Biochemist: The site features a helix methionine whose side chain and backbone both meet the starting antibody Fv. The target is a bacterial ABM domain-containing protein.

Target: MGTITIFARMSVEPENVPQVKPLAEEGCRAVRDQPGTLTYDWHYSDEHGTLVVLETYADSAAHIAHMQAEGHGEMMGSLMALIGSIEFYVLGEPTADHAAMLSAVPGAQFYSELANK

Starting design: VH: EVQLQESGPSLVKPSQTLSLTCSVTGDSITNNRWSWIRKFPGNKLEYMGYIANRRETYYHPSLKSRISITRDTSKNQHYLQLSSVTTEDTATYYCANQQLEYWGEGTLVTVSA VL: DIVLTQSPATLSVTPGDSVSLSCRASQSVSFLFHWYQQKSHESPRLLIKYIKKRASGIPSRFSGSGSGTDFTLSINSVETEDFGMYFCQQSFIPPYTFGGGTKLEIK

Predicted starting complex, target first:
Amino acid sequence: MGTITIFARMSVEPENVPQVKPLAEEGCRAVRDQPGTLTYDWHYSDEHGTLVVLETYADSAAHIAHMQAEGHGEMMGSLMALIGSIEFYVLGEPTADHAAMLSAVPGAQFYSELANK
Amino acid sequence: EVQLQESGPSLVKPSQTLSLTCSVTGDSITNNRWSWIRKFPGNKLEYMGYIANRRETYYHPSLKSRISITRDTSKNQHYLQLSSVTTEDTATYYCANQQLEYWGEGTLVTVSA
Amino acid sequence: DIVLTQSPATLSVTPGDSVSLSCRASQSVSFLFHWYQQKSHESPRLLIKYIKKRASGIPSRFSGSGSGTDFTLSINSVETEDFGMYFCQQSFIPPYTFGGGTKLEIK
């Protein structure tokens, strides 16, 4: 199994960005203890009013461990309350169990690898 | 606005197949994943399964040998079939979207000889 | 299977009271935890999704909180229209499961 990449794009009103920033910082601190979380990058555009999060995991087990990490659910619950819409793209070949978990995330869309370098 | 309506028989005999239809208006059924849920006497809710785009399905393990969820995009409907029913399958059956935000009105199905 | 245990089973209150309904999960459900209301002869209605996000059209007197395995639905100043059944639900680990419900009834 190869890496799993998550790309999430969420609408966030500018007045909510100050509340989102500490959640993003909390998430970034938490992943320092997760060797299977390879990238975890958060970006916001005032022009588009959107938050973009790019995540890369060593495999399905690494992403499941990330989702189960202490504090993750609380951070995500707070984040979900601050966003409007969400697009959630799963890139790679998740295991059947992992895909079943991700299917409950709103807007989850699965893309298999077409090519790489 | 998305609206859902269940239809089908209200009485089914033991060992027969329960067949229900969910009619969806206000959106194409290809734009979502669609679920079936049932509520037993005594207020116990059970998530039965869903059908996704391109006909991928998920079924509750206890029902997997008896359940089939299918769809017809031309009619904008999805369907529940539950085979070999017993009186323990008596429940109110609901269809809903995957996120359980839009629910049908529910239809009571009684399994009785 | 993840078991969701709701307490109390019945809560008798007077309109205007503030109440809290509890739901405990047998293991962590991340943020995929939701609350539903079901009044007599009606379909379930989504109240709170993802622990604390109110669904569209839900009055602000409803709020959700919790973390890990312990979750709370709060109703600030119960109104007569609020009486009925309340269910918690998790959609993190299949099979998705519901709690046994709490009945909110008039004292």
């Amino acid at each position: 199994m190869g890496t799993i990449t998550i790309f999430a794009r969420m609408s966030v009103e500018p007045e909510n960005v100050p509340q989102v920033k500490p959640l993003a910082e909390e998430g970034c601190r938490a992943v320092r203890d997760q060797p299977g979380t390879l990238t975890y990058d958060w970006h916001y555009s005032d022009e588009h009013g959107t938050l973009v999060v790019l995540e890369t995991y060593a495999d399905s087990a690494a992403h499941i461990a990330h989702m189960q990490a202490e504090g993750h659910g609380e951070m995500m619950g707070s984040l979900m309350a601050l966003i409007g819409s969400i697009e959630f793209y799963v890139l790679g070949e998740p295991t059947a169990d992992h895909a079943a978990m991700l299917s409950a995330v709103p807007g989850a869309q699965f893309y298999s690898e077409l090519a790489n370098k | 606005e998305v609206q859902l309506q269940e239809s089908g028989p209200s009485l089914v005999k033991p060992s027969q197949t329960l067949s229900l239809t969910c009619s969806v208006t206000g959106d194409s059924i290809t734009n979502n994943r669609w679920s079936w849920i049932r509520k037993f006497p005594g207020n116990k809710l059970e998530y039965m399964g869903y059908i996704a785009n391109r006909r991928e399905t998920y079924y509750h393990p206890s029902l997997k040998s008896r359940i089939s969820i299918t769809r017809d995009t031309s009619k904008n409907q999805h369907y529940l079939q539950l085979s070999s029913v017993t009186t323990e399958d008596t429940a109110t059956y609901y269809c809903a979207n995957q996120q359980l935000e839009y629910w049908g009105e529910g239809t009571l199905v009684t399994v009785s000889a | 299977d993840i078991v969701l245990t709701q307490s109390p089973a019945t809560l008798s209150v007077t309109p205007g009271d503030s109440v809290s309904l509890s739901c405990r999960a047998s293991q962590s459900v991340s943020f995929l935890f939701h609350w539903y209301q079901q009044k007599s002869h009606e379909s379930p209605r989504l109240l709170i999704k993802y622990i604390k996000k109110r669904a569209s059209g839900i009055p602000s007197r409803f709020s959700g909180s919790g973390s890990g395995t312990d979750f709370t639905l709060s109703i600030n100043s119960v109104e007569t229209e609020d009486f009925g059944m309340y269910f918690c639900q998790q959609s993190f680990i299949p099979p998705y499961t519901f709690g046994g419900g709490t009945k909110l009834e008039i004292k």

Structural biologist: That is target M80. Every structure and binding outcome here is computed, not measured. Numbering runs sequentially along each chain; binder residues are labelled heavy or light, and the rest are the target's.

Initially, light F31, Y50, K52 and K53 gather around the stretch from G73 to G84. Light F92 lies against M67 and Q68, and heavy R33 reaches S103.

Biochemist: Does heavy R33K, in CDR-H1, make the binder stick better?

Structural biologist: Yes, predicted binding improves, making this the working design. Arginine hydrogen-bonds to the side chain and backbone of S103, whereas lysine only grazes it. Light Y96 gains packing on A104, and light K53 loses its bond to the G84 backbone. These contacts don't readily explain the gain.

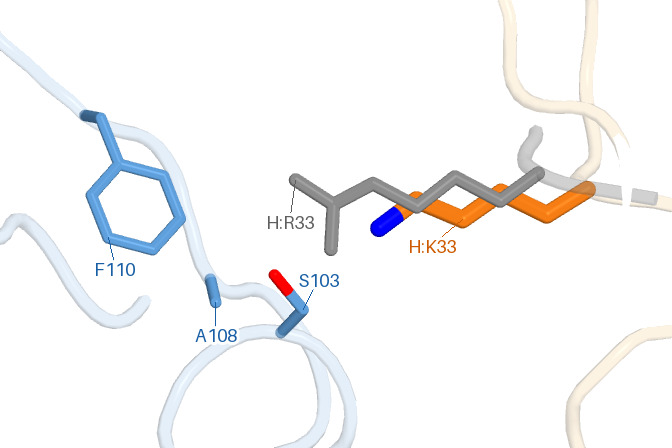
Heavy R33K with target S103, A108 and F110; close-ups show old side chains gray, new ones orange and target residues blue. Only one of the repeated predictions is pictured each time, with dashes for its possible hydrogen bonds; the text goes by what most predictions agree on, which may be fewer bonds.

Biochemist: Is the light Y50M variant, in CDR-L2, tighter or looser than the working design?

Structural biologist: Looser, in the prediction. Methionine still meets M80 and P106, but a flat ring may fit them better than a flexible chain. Contacts also shift elsewhere, with light K52 leaving G77. Tyrosine stays.

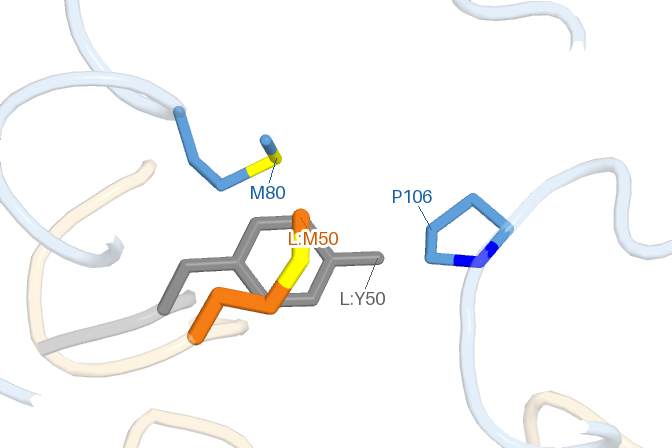
Light Y50M with target M80 and P106.

Biochemist: What would you expect from light S91F, F92Y and Y96M in CDR-L3?

Structural biologist: Much weaker predicted binding. The new phenylalanine packs on A104, which serine only brushed, but methionine gives up the old tyrosine's contact there. Light Y92 keeps M67 and M101 while losing Q68. No single substitution can be blamed, and all are dropped.

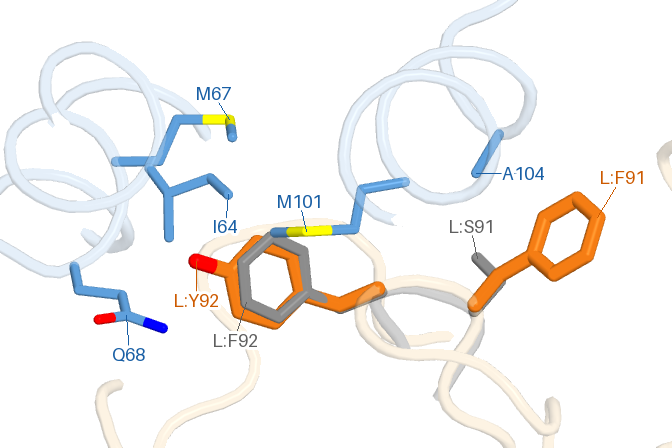
Light F92Y and S91F with target I64, M67, Q68, M101 and A104.

Biochemist: Predict the consequence of heavy Q98H and Q99L, in CDR-H3.

Structural biologist: Probably no change in engagement, so neither is kept. The glutamines make little contact here. Histidine adds a hydrogen bond to the S103 backbone, leucine skims A104, and light Y96 bonds to S103, all without evident benefit.

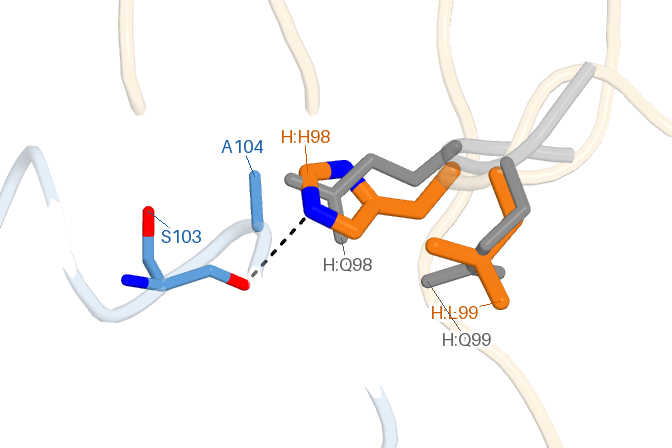
Heavy Q98H and Q99L with target S103 and A104.

Biochemist: Do light I51N and F92N improve binding?

Structural biologist: No, predicted binding worsens, and both are discarded. Light 51 loses its faint touch on G73 and G77. At light 92, a ring spanning M67, Q68 and M101 becomes a small amide that scarcely reaches M101. Lost hydrophobic cover is a plausible cause, though not isolated.

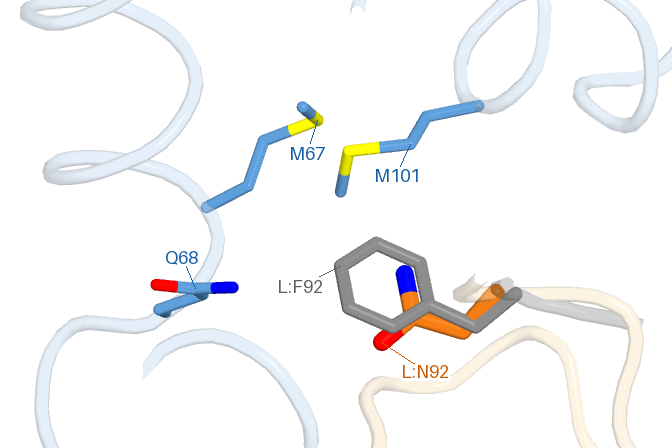
Light F92N with target M67, Q68 and M101.

Biochemist: Tighter or looser with light Y50S, S91G and F92W?

Structural biologist: Far looser, by prediction, so the working design stands. The variant removes the ring against M80 and P106, enlarges the one against M67, and makes CDR-L3 more flexible. Its placement is too uncertain to describe new contacts.

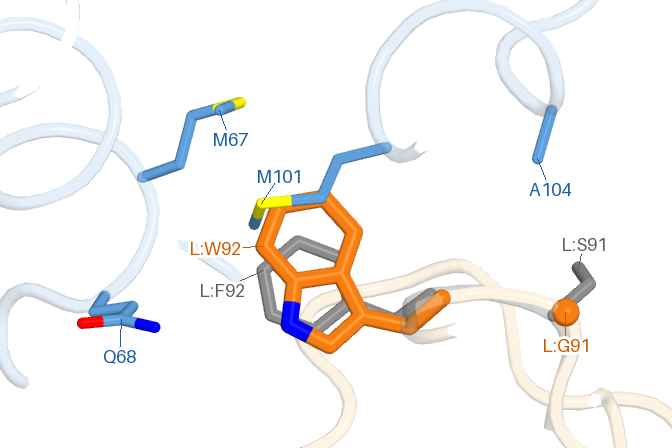
Light F92W and S91G with target M67, Q68, M101 and A104.

Biochemist: What should heavy Q98A with light I93V do?

Structural biologist: The models suggest weaker binding, and we keep neither. Alanine loses glutamine's marginal contact with S103 and A104, while valine, a carbon shorter than isoleucine, hardly reaches M101. Light Y96 also comes off A104.

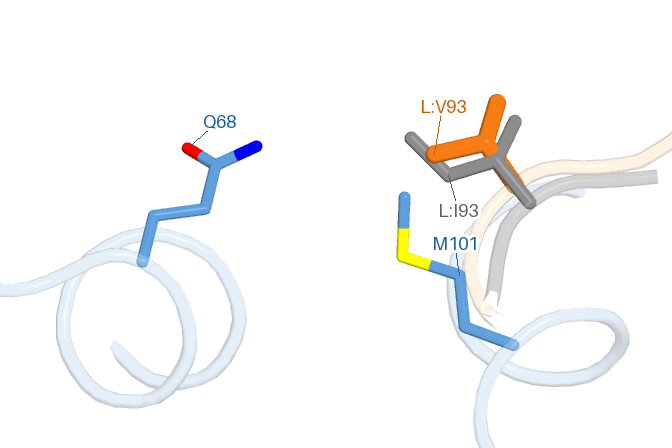
Light I93V with target Q68 and M101.

Biochemist: How would light Y50L and K52T affect engagement?

Structural biologist: Computed engagement is far weaker, so both are dropped. Leucine still meets M80 and P106. But lysine lay along G77, S78 and A81 and hydrogen-bonded to S78, whereas threonine only brushes M80 and A81. The binder shifts, gaining heavy-chain contacts at S103 and A100 while loosening at G73 and A81. Lysine's reach may help anchor it.

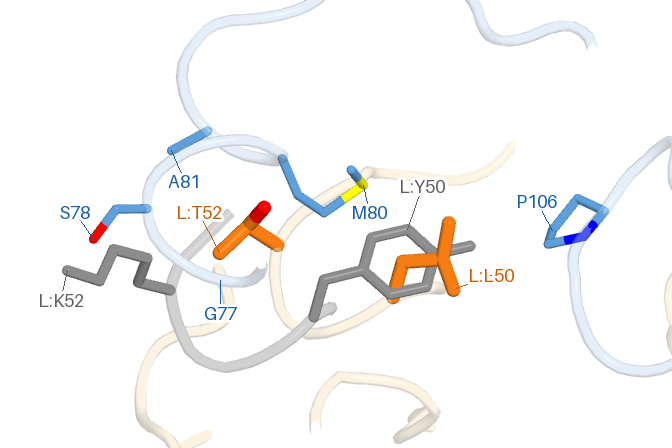
Light Y50L and K52T with target G77, S78, M80, A81 and P106.

Biochemist: Do heavy N32D and light F31W help it stick?

Structural biologist: Yes, predicted binding improves, and both join the working design. In CDR-L1, tryptophan keeps phenylalanine's contacts with G73, M76 and M80 and extends to V105 and P106. Heavy Q99 gains a hydrogen bond to the A104 backbone. Heavy 32 has no stable contact either way, so the broader ring bridging helix and loop is the likelier cause, although it isn't tested alone.

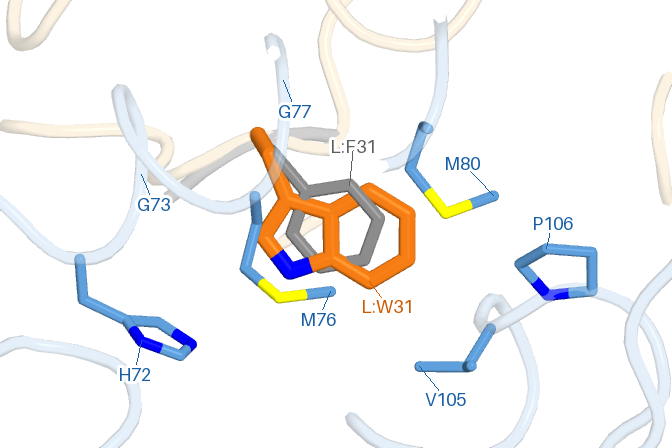
Light F31W with target H72, G73, M76, G77, M80, V105 and P106.

Biochemist: Is light S91G alone tighter or looser?

Structural biologist: Looser, as modelled, so serine stays. Serine grazes A104, and glycine grazes it and M101. Light L32 gains packing on V105, and light Y96 bonds to the A100 backbone. The contacts don't explain the loss; perhaps serine supports the loop's shape.

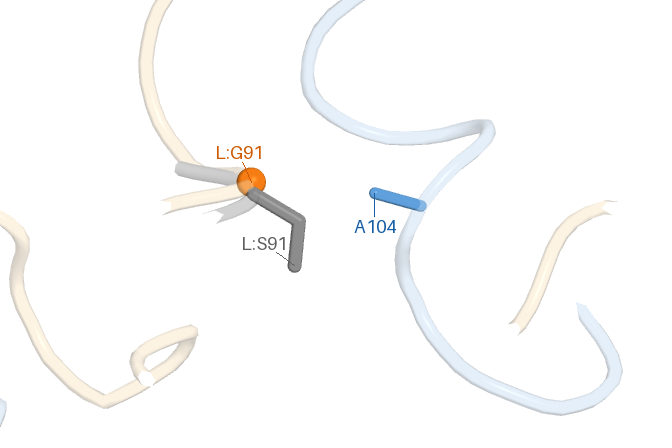
Light S91G with target A104.

Biochemist: What do you expect from heavy Q99L by itself?

Structural biologist: Probably no difference in predicted strength. Leucine trades the hydrogen bond to the A104 backbone for packing on A104 and P106, apparently an even exchange. Glutamine remains.

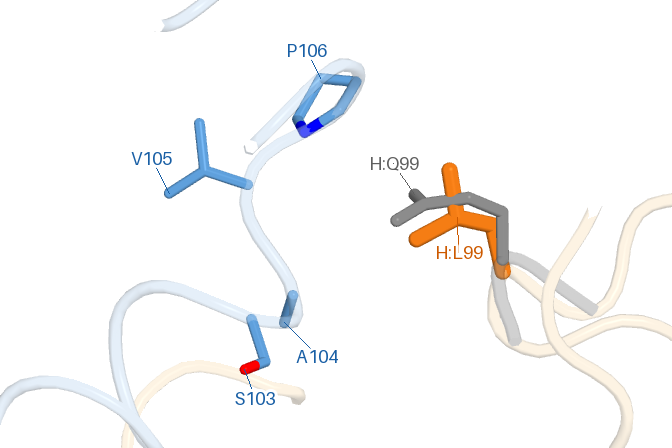
Heavy Q99L with target S103, A104, V105 and P106.

Biochemist: Predict the effect of heavy A52G with light V29A and Y96G.

Structural biologist: Probably stronger engagement, and all three carry forward. Heavy 52 and light 29 have no lasting target contact before or after. Glycine removes the light Y96 ring from A104, and light L32 packs there instead. Smaller side chains may let the loops settle, but the contacts don't establish why.

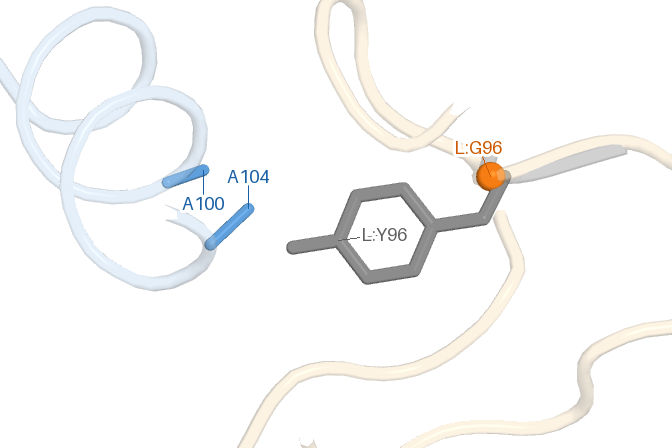
Light Y96G with target A100 and A104.

Biochemist: Does light I51V improve binding?

Structural biologist: No, predicted binding stays roughly level. Valine loses isoleucine's glancing contact with G73 and G77, which seemingly contributes little. Isoleucine is retained.

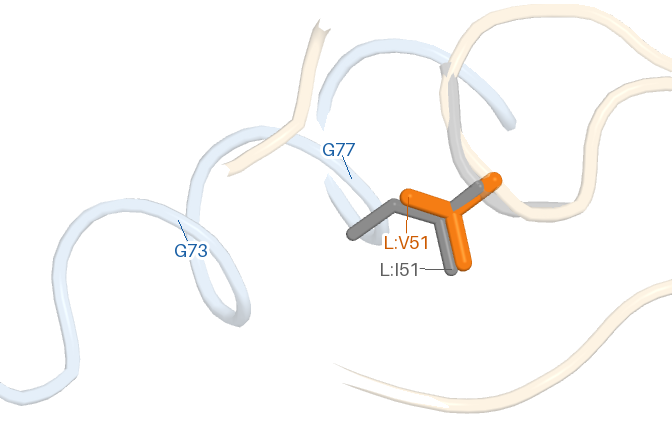
Light I51V with target G73 and G77.

Biochemist: Is heavy Y58K, in CDR-H2, tighter or looser?

Structural biologist: Neither; computed affinity is about the same, and tyrosine stays. Both side chains just skim A100, so this position is probably too peripheral for ring versus charge to matter.

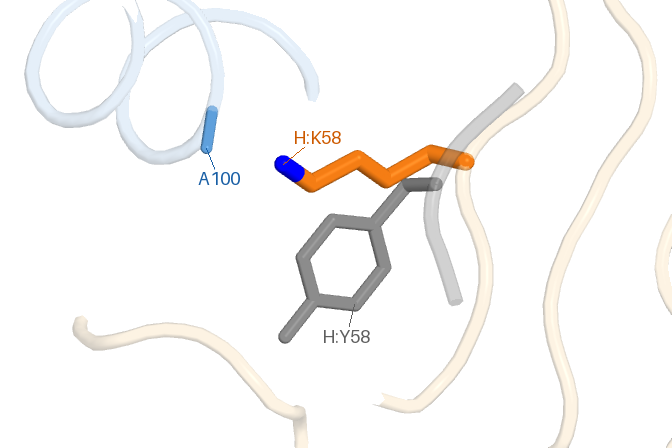
Heavy Y58K with target A100.

Biochemist: What would light S91Q, F92Y and P94D do?

Structural biologist: Greatly weaken predicted binding, so none is adopted. Glutamine, like serine, only brushes A104. Tyrosine keeps M101 but loses M67 and Q68. Proline packed on A100 and M101, while aspartate scarcely touches A100. Heavy Y50 and Q99 lose their hydrogen bonds to S103 and A104. Added polarity may suit this largely nonpolar patch poorly.

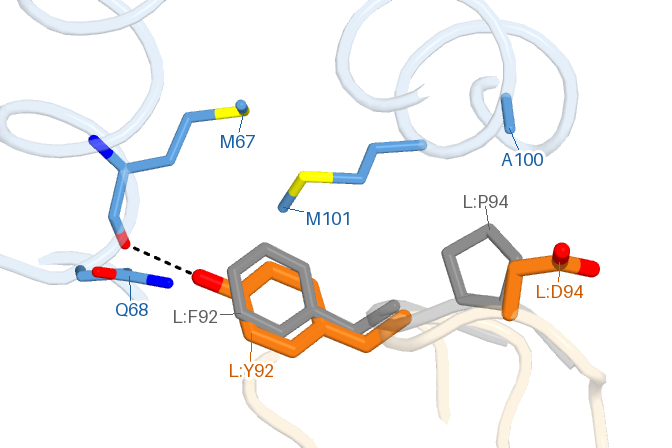
Light F92Y and P94D with target M67, Q68, A100 and M101.

Biochemist: Predict the consequence of light K52R.

Structural biologist: Probably unchanged engagement, so lysine remains. Arginine packs less on S78 but keeps the hydrogen bond to it and the contact with A81. Either long, basic side chain appears to serve.

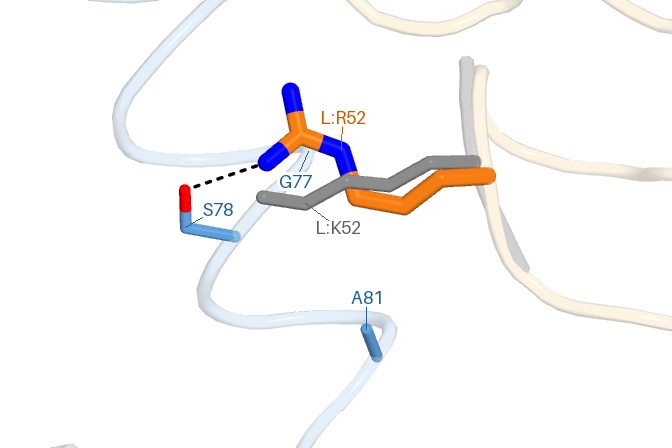
Light K52R with target G77, S78 and A81.

Biochemist: Does light I93V alone make it stick better?

Structural biologist: No, predicted binding holds about steady despite losing the packing on M101, and isoleucine stays. That hints that heavy Q98A caused the earlier pair's decline, although the working design has since changed.

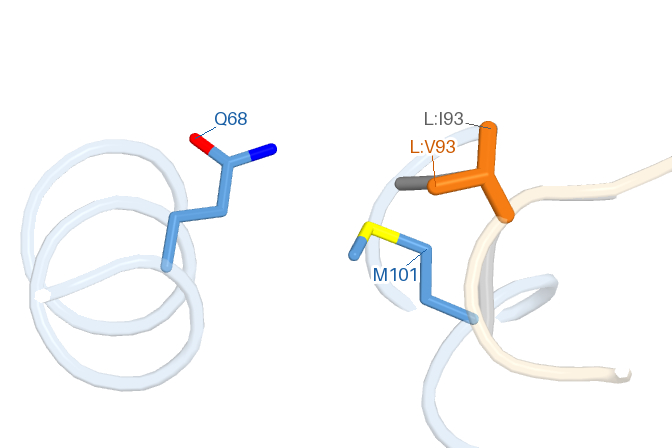
Light I93V with target Q68 and M101.

Biochemist: Which design is best overall?

Structural biologist: The one carrying heavy N32D, R33K and A52G with light V29A, F31W and Y96G. It is predicted to bind far better than the start, with a confidently modelled interface.

Final design: VH: EVQLQESGPSLVKPSQTLSLTCSVTGDSITNDKWSWIRKFPGNKLEYMGYIGNRRETYYHPSLKSRISITRDTSKNQHYLQLSSVTTEDTATYYCANQQLEYWGEGTLVTVSA VL: DIVLTQSPATLSVTPGDSVSLSCRASQSASWLFHWYQQKSHESPRLLIKYIKKRASGIPSRFSGSGSGTDFTLSINSVETEDFGMYFCQQSFIPPGTFGGGTKLEIK

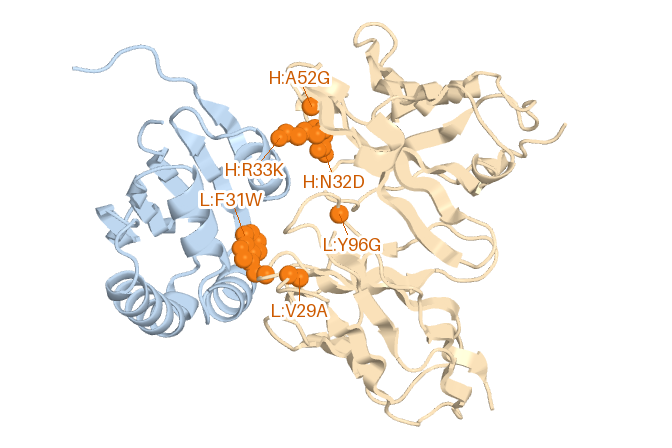
The final complex, with the target pale blue, the binder pale orange and side chains that differ from the start as orange spheres.

Biochemist: So what does this target want?

Structural biologist: The predictions favor aromatic cover over its methionines: tryptophan at light 31 bridging M76 and M80 to V105 and P106, tyrosine at light 50 against M80 and P106, and phenylalanine at light 92 across M67, Q68 and M101. Light P94 covers A100 and M101, and light L32 meets A104.

Polar contacts border that core. Lysine or arginine at light 52 reaches S78, and light K53 bonds to the M80 and I83 backbone. Heavy Y50 and Q98 bond to S103, while heavy 99 accepts glutamine or leucine beside A104. Lysine is preferred to arginine at heavy 33, and light 96 needs no ring in the final setting.

The predictions argue against removing the ring at light 50 or putting glycine at light 91. Replacing light F92, shortening light K52 and charging light 94 also look risky, though each appears only alongside other substitutions.